Shaping an antibody against a Methanococcus maripaludis protein

The target is a dinitrogenase iron-molybdenum cofactor biosynthesis domain-containing protein from Methanococcus maripaludis. The site combines a glycine-rich loop with a neighbouring strand and helix.

Target sequence: MRIAIASEGKDSNSEISSAAARAPYFLIYEDNKLIEAMKNPFAIGGGGAGWSVAHIMAKNKVDLFIAGKIGENLESALKGKNITFKEESGKKVSDIFEKM

Starting antibody Fv: VH: EVQLVQSGAEVKKPGASVKVSCEASGYNLTDGIINWVRQATGQGPEWMGWMYAENDIAGYAQKFQGRVTLTGDTSISTAYMELSSLRSEDTAVYYCARTSTTKEENAGGAFDLWGRGTLVTVSS VL: DIVMTQSPSILSASVGDRVTITCRASQTVNDYLAWYQQKPAEAPKLLIYKASNLQSGVPSRFSGSGSGTEFTLTISSLQPDDFGIYYCQQLHGPSRNFGQGTKVEIK

Modelled complex:
Amino acid sequence: MRIAIASEGKDSNSEISSAAARAPYFLIYEDNKLIEAMKNPFAIGGGGAGWSVAHIMAKNKVDLFIAGKIGENLESALKGKNITFKEESGKKVSDIFEKM
Amino acid sequence: EVQLVQSGAEVKKPGASVKVSCEASGYNLTDGIINWVRQATGQGPEWMGWMYAENDIAGYAQKFQGRVTLTGDTSISTAYMELSSLRSEDTAVYYCARTSTTKEENAGGAFDLWGRGTLVTVSS
Amino acid sequence: DIVMTQSPSILSASVGDRVTITCRASQTVNDYLAWYQQKPAEAPKLLIYKASNLQSGVPSRFSGSGSGTEFTLTISSLQPDDFGIYYCQQLHGPSRNFGQGTKVEIK
């Protein structure tokens, strides 16, 4: 199971980002092990971030996307790619794996 | 000096493919998204797609989906655009252009650095 | 696709004139609108981003305004270096469409 978490920083001590498609980083985990701290190229810039980020998640074979908040455009794009998603506000990335 | 250096002009026959290169000089290729834009004589620019070299991921304009492949090679700081099944209407100047991903250069998604262009001529 | 329509297509003006170019979008692009200048045989050069922000190194005689579906590029006092073709580009939707261009030429 491959999980991507929208993150304010590069490591598991980082806050889960509510910016979602605009998060600075996506931390990609496989079997609870961090396999990539991906810098988000759409953290700043024009519109269309939700569709572009969903495309990135699909290319990385992500099964579950986690962010503090997930807007309508990103939600629709993730559904179109058959990627499950979950909101987890006010938590650190490491908190996700302590309750799994 | 920060610049994008493109490969030279190409002459192709209908049905062939072309691969245009775009070398980032003076900055890290992974500090931006490389966009590809073409412009036929007397026409407005036409956006083709984007590529992010950090993880070699690309997105495409609907019109070009299936004919264009955008890639990158960070070891030589170079992005590539390959366009297949060429037709005479593909005759155009092809540009690479950067969208910066750093806060210091945030242009709201706009293309703040352009290559000089590569003329591709498709004729029988 | 979001259709970007510029007007006028050709604008004849004299040095010192105030010129105004309009760009209309077929649907809202919020403020995700850029303006470019293109001189003959050159790549486009960014002038304005996010509808109204002047790019670094661009003369202050250039300004942009508007939001949603209607946008304006203004040159307060046209200089010889300003003749060329101007393009708007929407950056709101995934298709990144350009307008057809406005040529500014010497009267």
């Amino acid at each position: 199971m491959r999980i991507a978490i929208a993150s304010e920083g590069k490591d598991s001590n980082s806050e889960i980002s509510s910016a979602a498609a605009r998060a600075p980083y996506f931390l990609i985990y496989e079997d609870n092990k961090l396999i990539e701290a991906m810098k988000n190229p759409f953290a700043i810039g024009g519109g269309g971030a939700g569709w572009s980020v969903a495309h990135i998640m699909a290319k990385n074979k992500v099964d579950l996307f986690i962010a503090g908040k997930i807007g309508e455009n990103l939600e629709s794009a993730l559904k179109g790619k058959n990627i499950t998603f979950k909101e987890e506000s006010g938590k650190k990335v490491s908190d996700i794996f302590e309750k799994m | 000096e920060v610049q994008l250096v493109q490969s030279g002009a190409e002459v192709k026959k209908p049905g062939a493919s072309v691969k245009v290169s775009c070398e980032a000089s003076g900055y890290n290729l992974t500090d931006g998204i490389i966009n590809w834009v073409r412009q036929a004589t007397g026409q407005g620019p036409e956006w083709m797609g984007w590529m992010y070299a950090e993880n070699d991921i690309a997105g495409y304009a609907q019109k070009f989906q299936g004919r264009v492949t955008l890639t990158g090679d960070t070891s030589i700081s170079t992005a590539y655009m390959e366009l297949s099944s060429l037709r005479s209407e593909d005759t155009a100047v092809y540009y690479c252009a950067r969208t910066s991903t750093t806060k210091e250069e945030n242009a709201g998604g706009a293309f703040d650095l352009w290559g000089r262009g590569t003329l591709v001529t498709v004729s029988s | 696709d979001i259709v970007m329509t510029q007007s006028p297509s050709i604008l004849s003006a004299s040095v010192g004139d105030r010129v105004t170019i309009t760009c209309r979008a077929s649907q809202t692009v919020n403020d995700y609108l850029a303006w470019y200048q293109q001189k003959p045989a050159e790549a486009p050069k960014l002038l304005i981003y996010k509808a109204s922000n002047l790019q670094s190194g661009v003369p202050s005689r250039f300004s942009g305004s508007g939001s949603g579906t209607e946008f304006t590029l203004t040159i307060s006092s046209l200089q010889p270096d300003d003749f060329g073709i101007y393009y708007c580009q929407q950056l709101h939707g995934p298709s990144r469409n350009f307008g057809q261009g406005t040529k500014v030429e010497i009267k």

Numbering is sequential along each chain. The target's loop runs through Pro41, Phe42, Ile44 and Gly45 to Gly48, its strand supplies Met38 and Lys39, and its helix Trp51, His55 and Ile56. All structures and outcomes here are computed, with no experimental confirmation. Each candidate is compared with the parent, the best design so far.

Q: Is heavy-chain Y52F + K103P + G109R with light-chain R96K predicted to be the better binder?

A: No, it is predicted to be far worse. In the parent, heavy-chain Tyr52 rests on target Pro41, heavy-chain Gly109 grazes the glycine loop, and light-chain Arg96 hydrogen-bonds to the backbone of target Gly47. The candidate cannot be placed reliably. Arginine at 109 may crowd the loop, but no substitution can be singled out.

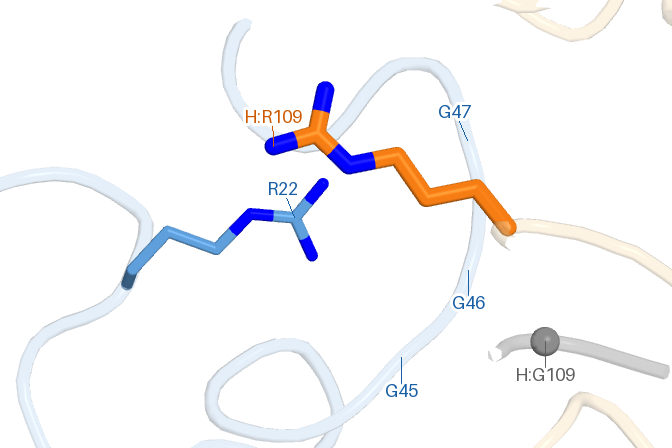
Heavy-chain G109R, with the old residue gray, the new one orange, and target Arg22 and Gly45 to Gly47 blue. These views use one predicted model apiece and draw its polar contacts as dashes; the text counts only contacts that most of the models share.

Q: With heavy-chain Y52V + light-chain L91H, is predicted binding stronger or weaker?

A: Neither; it is about equal, and the parent stays. The smaller valine still meets target Pro41. Light-chain residue 91 keeps its hydrogen bond to target Gly47, which joins backbone to backbone and so need not depend on the side chain.

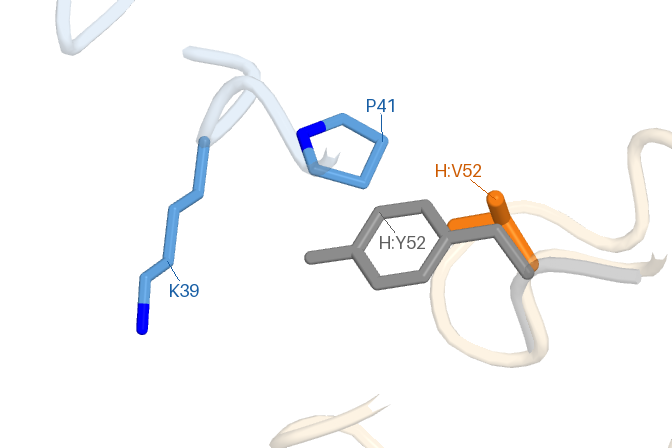
Heavy-chain Y52V beside target Lys39 and Pro41.

Q: Would heavy-chain I33F + N106V + G109A hurt how the antibody sticks?

A: Yes, it is predicted to hurt badly, and no dependable complex emerges. The parent's Ile33 nestles against target Pro41 and Phe42, while its Asn106 and Gly109 skim the loop. Extra bulk at 33 or 109 may not fit.

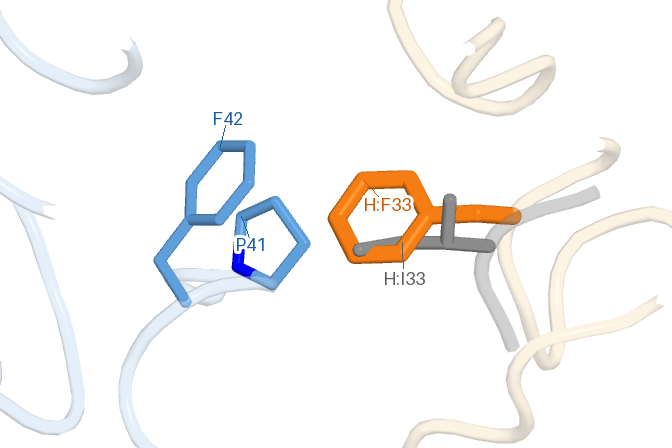
Heavy-chain I33F beside target Pro41 and Phe42.

Q: Is heavy-chain I57F + G108K predicted to bind better?

A: No, it is predicted to be comparable and is not kept. Phe57 retains target Ile56 and trades Lys59 for Met38, while the backbone of Lys108 gains a hydrogen bond with target Gly46. These shifts bring no clear net benefit.

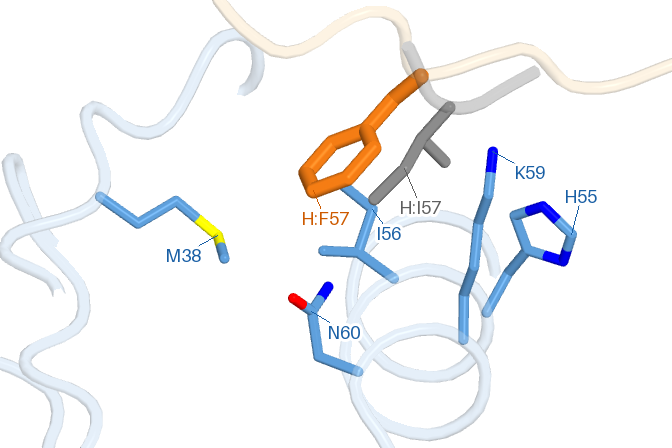
Heavy-chain I57F near target Met38, Ile56 and Lys59.

Q: Stronger or weaker: which describes binding with heavy-chain W50F + G59S + S100Y?

A: Weaker, by prediction. The parent's Trp50 spans target Phe42, His55 and Ile56, its Gly59 brushes His55, and its Ser100 makes no lasting contact. A smaller ring may bridge loop and helix less well, though the candidate's placement is too uncertain to tell.

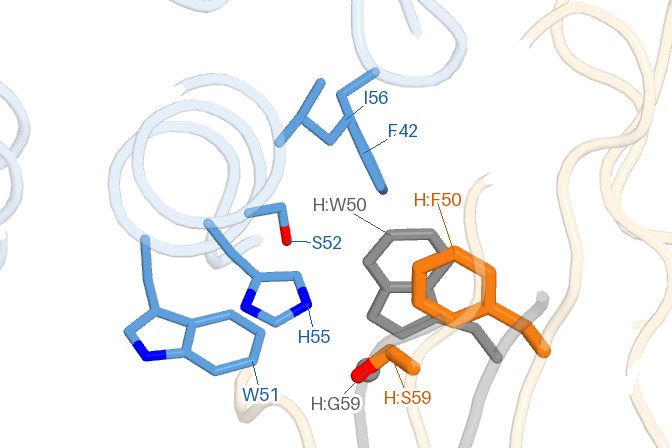
Heavy-chain W50F + G59S near target Phe42, His55 and Ile56.

Q: Would heavy-chain I57L + T99R hurt binding?

A: No, it is predicted to help, and this becomes the parent. Leu57 lies against target Met38 and Ile56, leaving Lys59. Where Thr99 had no steady partner, Arg99 reaches target Phe42 and hydrogen-bonds to the backbone of Ile44 and Gly45. Arginine's long, donor-rich side chain suits exposed loop carbonyls, which may outweigh the nearby positive charge of target Arg22. Heavy-chain Asn55 also gains a hydrogen bond to the target's Lys39 backbone, and heavy-chain Lys103 meets target Ile44. The substitutions share the credit.

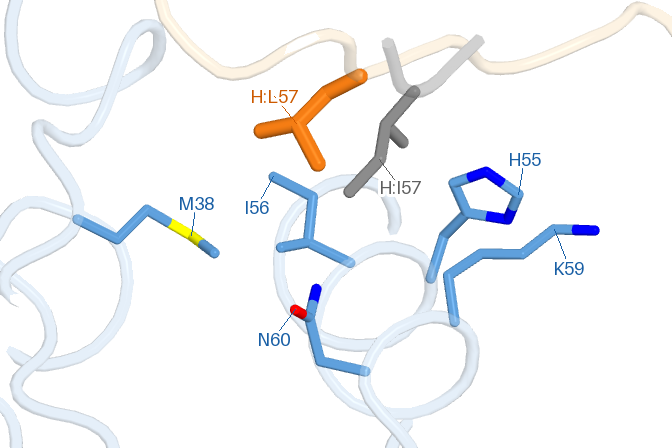
Heavy-chain I57L near target Met38, Ile56 and Lys59.

Q: Is heavy-chain N55D + R99H + N106S predicted to be the better binder?

A: No, it is predicted to be worse. The shorter His99 loses arginine's hold on the loop. Asp55 gives up the bond to target Lys39 and puts a negative charge near target Glu36, and Ser106 only grazes target Ile44, where Asn106 sits snugly. Any of these could contribute.

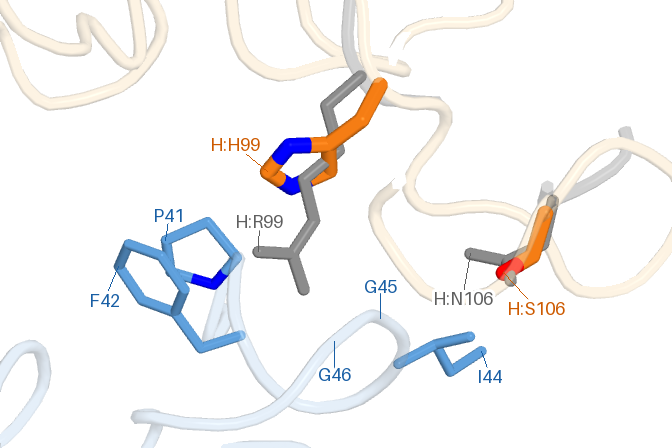
Heavy-chain R99H + N106S near target Phe42, Ile44 and Gly45.

Q: Does heavy-chain Y52W + light-chain P94K make predicted binding stronger or weaker?

A: Much weaker, with no trustworthy bound arrangement. In the parent, Tyr52 covers target Pro41 and Pro94 leans on target Trp51. Each pairs a proline with an aromatic ring, a fit that bulkier tryptophan or charged lysine might spoil.

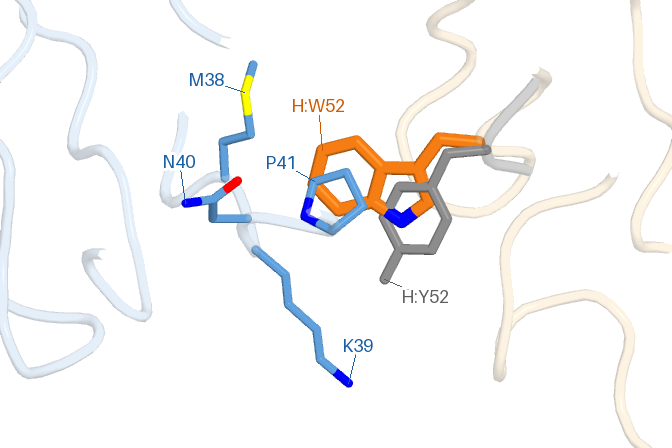
Heavy-chain Y52W laid onto the parent's pose, near target Met38 to Pro41.

Q: Would heavy-chain G108Q hurt binding?

A: No, no real effect is expected, and the parent stays. Gly108 by now has a backbone hydrogen bond with target Gly46, and glutamine preserves it. Heavy-chain Asn106 loses its contact with target Ile44, apparently at little cost.

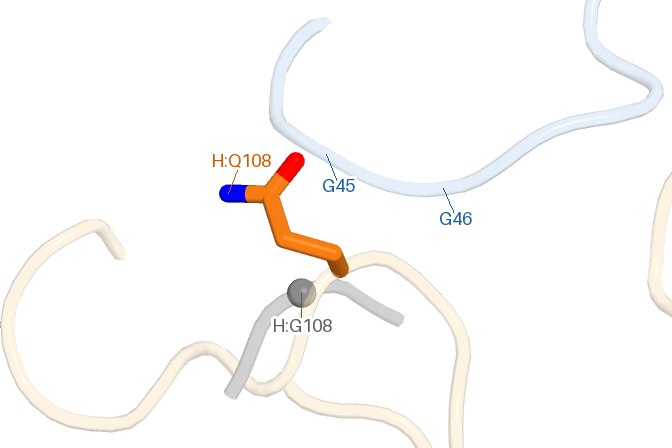
Heavy-chain G108Q beside target Gly45 and Gly46.

Q: Is heavy-chain G32S + A58T + T101V with light-chain H92M predicted to bind better?

A: Yes, it is predicted to be better and becomes the parent. Heavy-chain residue 32 still has no steady partner, 58 keeps its backbone bond to target His55, and 101 stays on target Pro41. Light-chain 92 keeps its backbone bond with target Gly48. Nonpolar valine may suit proline better than threonine does, but the unchanged contacts do not explain the gain.

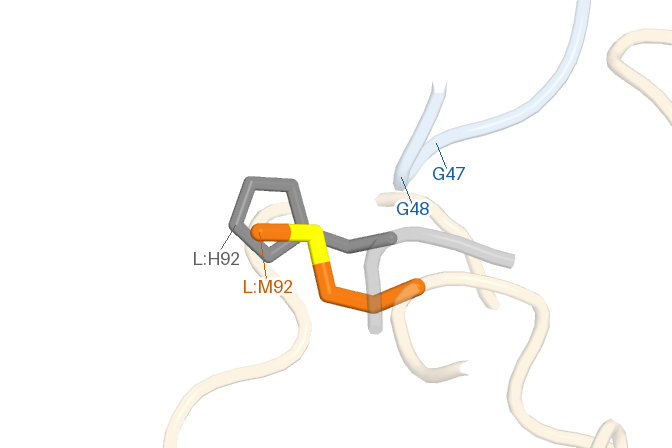
Light-chain H92M beside target Gly47 and Gly48.

Q: With heavy-chain S100M, is predicted binding stronger or weaker?

A: Stronger, and the substitution is carried forward. Neither serine nor methionine steadily touches the target, so the benefit looks indirect. Methionine may help settle the antibody loop that carries Arg99.

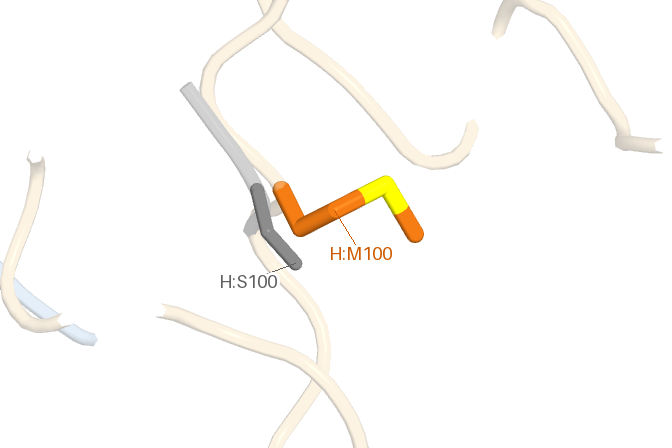
Heavy-chain S100M, with no target residue close enough to draw.

Q: Would heavy-chain A110S hurt how the antibody sticks?

A: Yes, it is predicted to hurt greatly. Residue 110 holds no target contact in either form, yet heavy-chain Arg99 comes off target Phe42 and heavy-chain Gly108 loses its bond with target Gly46. The added hydroxyl perhaps shifts the antibody loop in this parent.

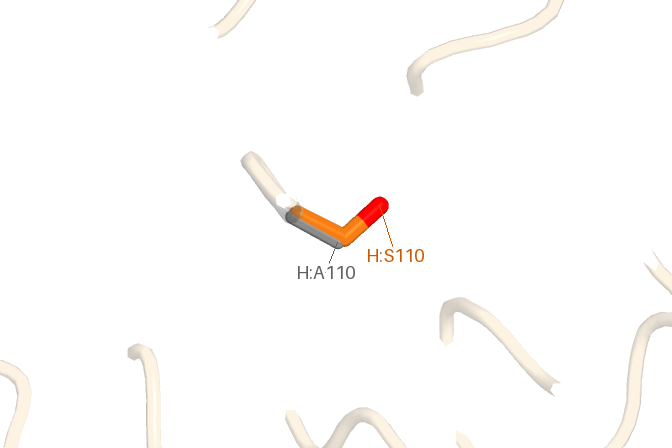
Heavy-chain A110S, with no target residue near enough to show.

Q: Is heavy-chain G109V with light-chain Y32G + R96E predicted to be the better binder?

A: No, it is predicted to be worse. Val109 gains contact with target Gly45, but light-chain Gly32 lacks the ring that lay across target Gly46 and Gly47, and Glu96 loses arginine's faint contacts. Heavy-chain Arg99 also releases target Phe42, Ile44 and Gly45. The losses seem to outweigh the gain.

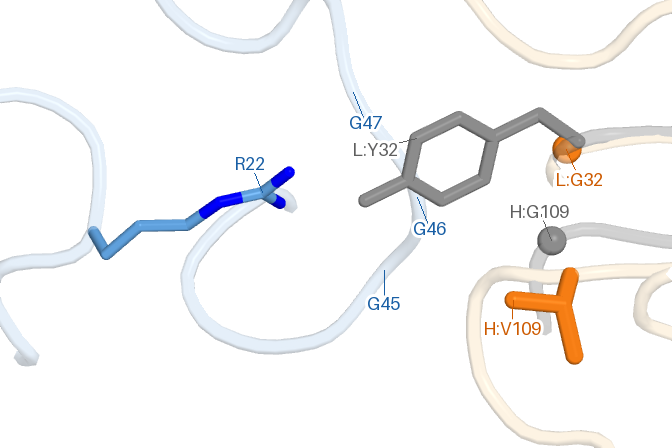
Heavy-chain G109V + light-chain Y32G near target Arg22 and Gly45 to Gly47.

Q: Stronger or weaker: which fits heavy-chain E105R + A107L with light-chain R96L?

A: Stronger, by prediction, making this the parent. The heavy-chain positions have no steady target contact before or after, and light-chain Leu96 drops arginine's glancing contacts with target Phe42, Gly47 and Ser52. The contacts leave the improvement unexplained.

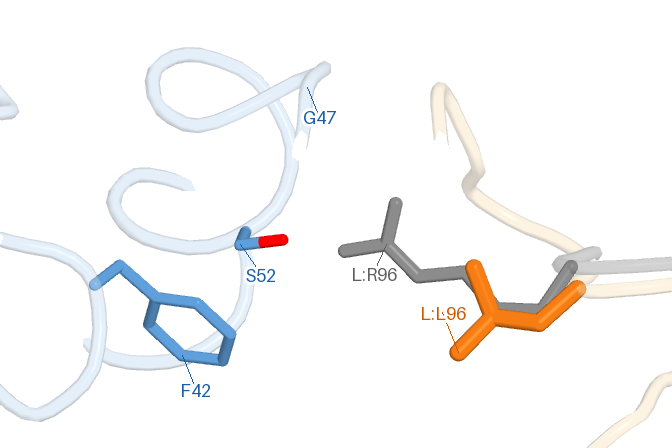
Light-chain R96L near target Phe42, Gly47 and Ser52.

Q: Would heavy-chain A110S hurt binding in this parent?

A: No, it is predicted to have no real effect, and alanine stays. Residue 110 again makes no steady target contact, but now its neighbours keep theirs. The newly adopted substitutions may make the loop more tolerant, so the cost of a substitution can depend on its background.

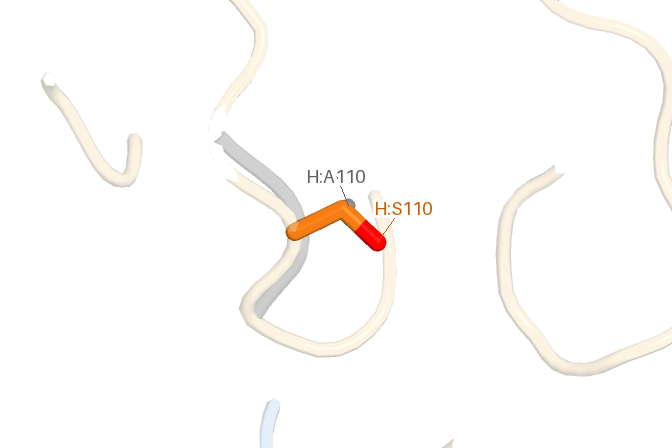
Heavy-chain A110S, with no target residue within drawing range.

Q: Is heavy-chain V101I + G108D with light-chain L91V + P94A predicted to bind better?

A: No, it is predicted to be worse. Ile101 still meets target Pro41, and Val91 keeps the backbone bond with target Gly47. However, Asp108 loses the bond with target Gly46, Ala94 leaves target Trp51, and heavy-chain Arg99 and Lys103 lose their links to target Ile44. The changes at 108 and 94 are plausible causes, though neither is isolated.

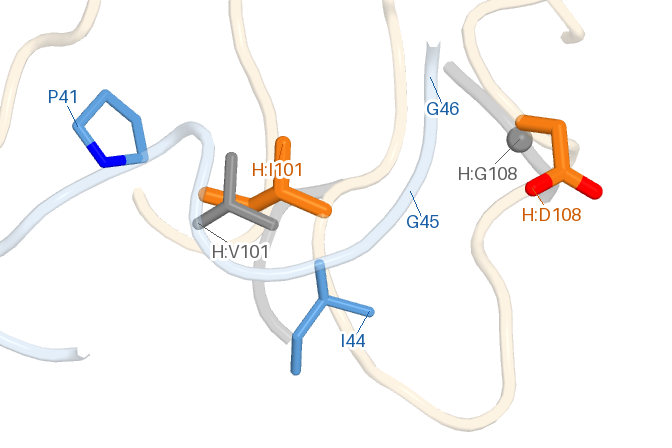
Heavy-chain V101I + G108D near target Pro41 and Ile44 to Gly46.

The best design carries heavy-chain G32S + I57L + A58T + T99R + S100M + T101V + E105R + A107L and light-chain H92M + R96L. It is predicted to bind far better than the start, with a confidently modelled interface.

Final sequence: VH: EVQLVQSGAEVKKPGASVKVSCEASGYNLTDSIINWVRQATGQGPEWMGWMYAENDLTGYAQKFQGRVTLTGDTSISTAYMELSSLRSEDTAVYYCARRMVTKERNLGGAFDLWGRGTLVTVSS VL: DIVMTQSPSILSASVGDRVTITCRASQTVNDYLAWYQQKPAEAPKLLIYKASNLQSGVPSRFSGSGSGTEFTLTISSLQPDDFGIYYCQQLMGPSLNFGQGTKVEIK

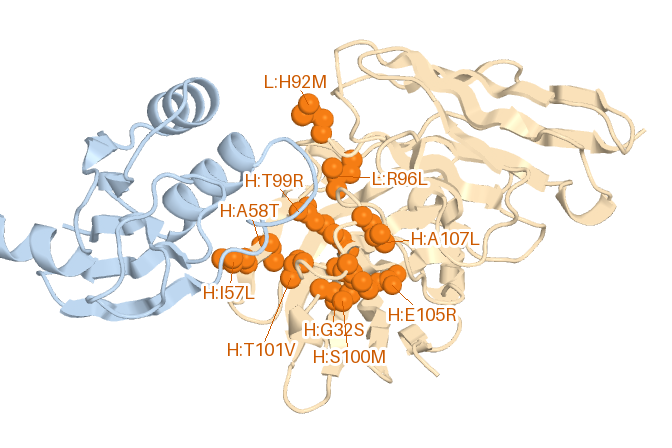
The final complex, with the target pale blue, the antibody pale orange, and side chains that differ from the start as orange spheres.

For this target, the predictions favor nonpolar and aromatic side chains around its Pro41 and Phe42: heavy-chain Ile33, Trp50, Tyr52 and Val101, with Leu57 extending to target Met38 and Ile56. Valine also appears tolerated at heavy-chain 52. At the edges, heavy-chain Asn55 and Thr58 hydrogen-bond to target Lys39 and His55, and light-chain Pro94 meets target Trp51.

Along the target's glycine-rich loop, they favor backbone recognition: a long donor such as heavy-chain Arg99, backbone bonds from heavy-chain 108 and light-chain 91 and 92, and the flat ring of light-chain Tyr32. Methionine is favored at heavy-chain 100, despite having no steady contact. Mostly on the evidence of combined substitutions, the predictions argue against extra bulk at heavy-chain 33, 52 and 109, aspartate at heavy-chain 55 and 108, and giving up heavy-chain Trp50 or Arg99 or light-chain Tyr32 or Pro94.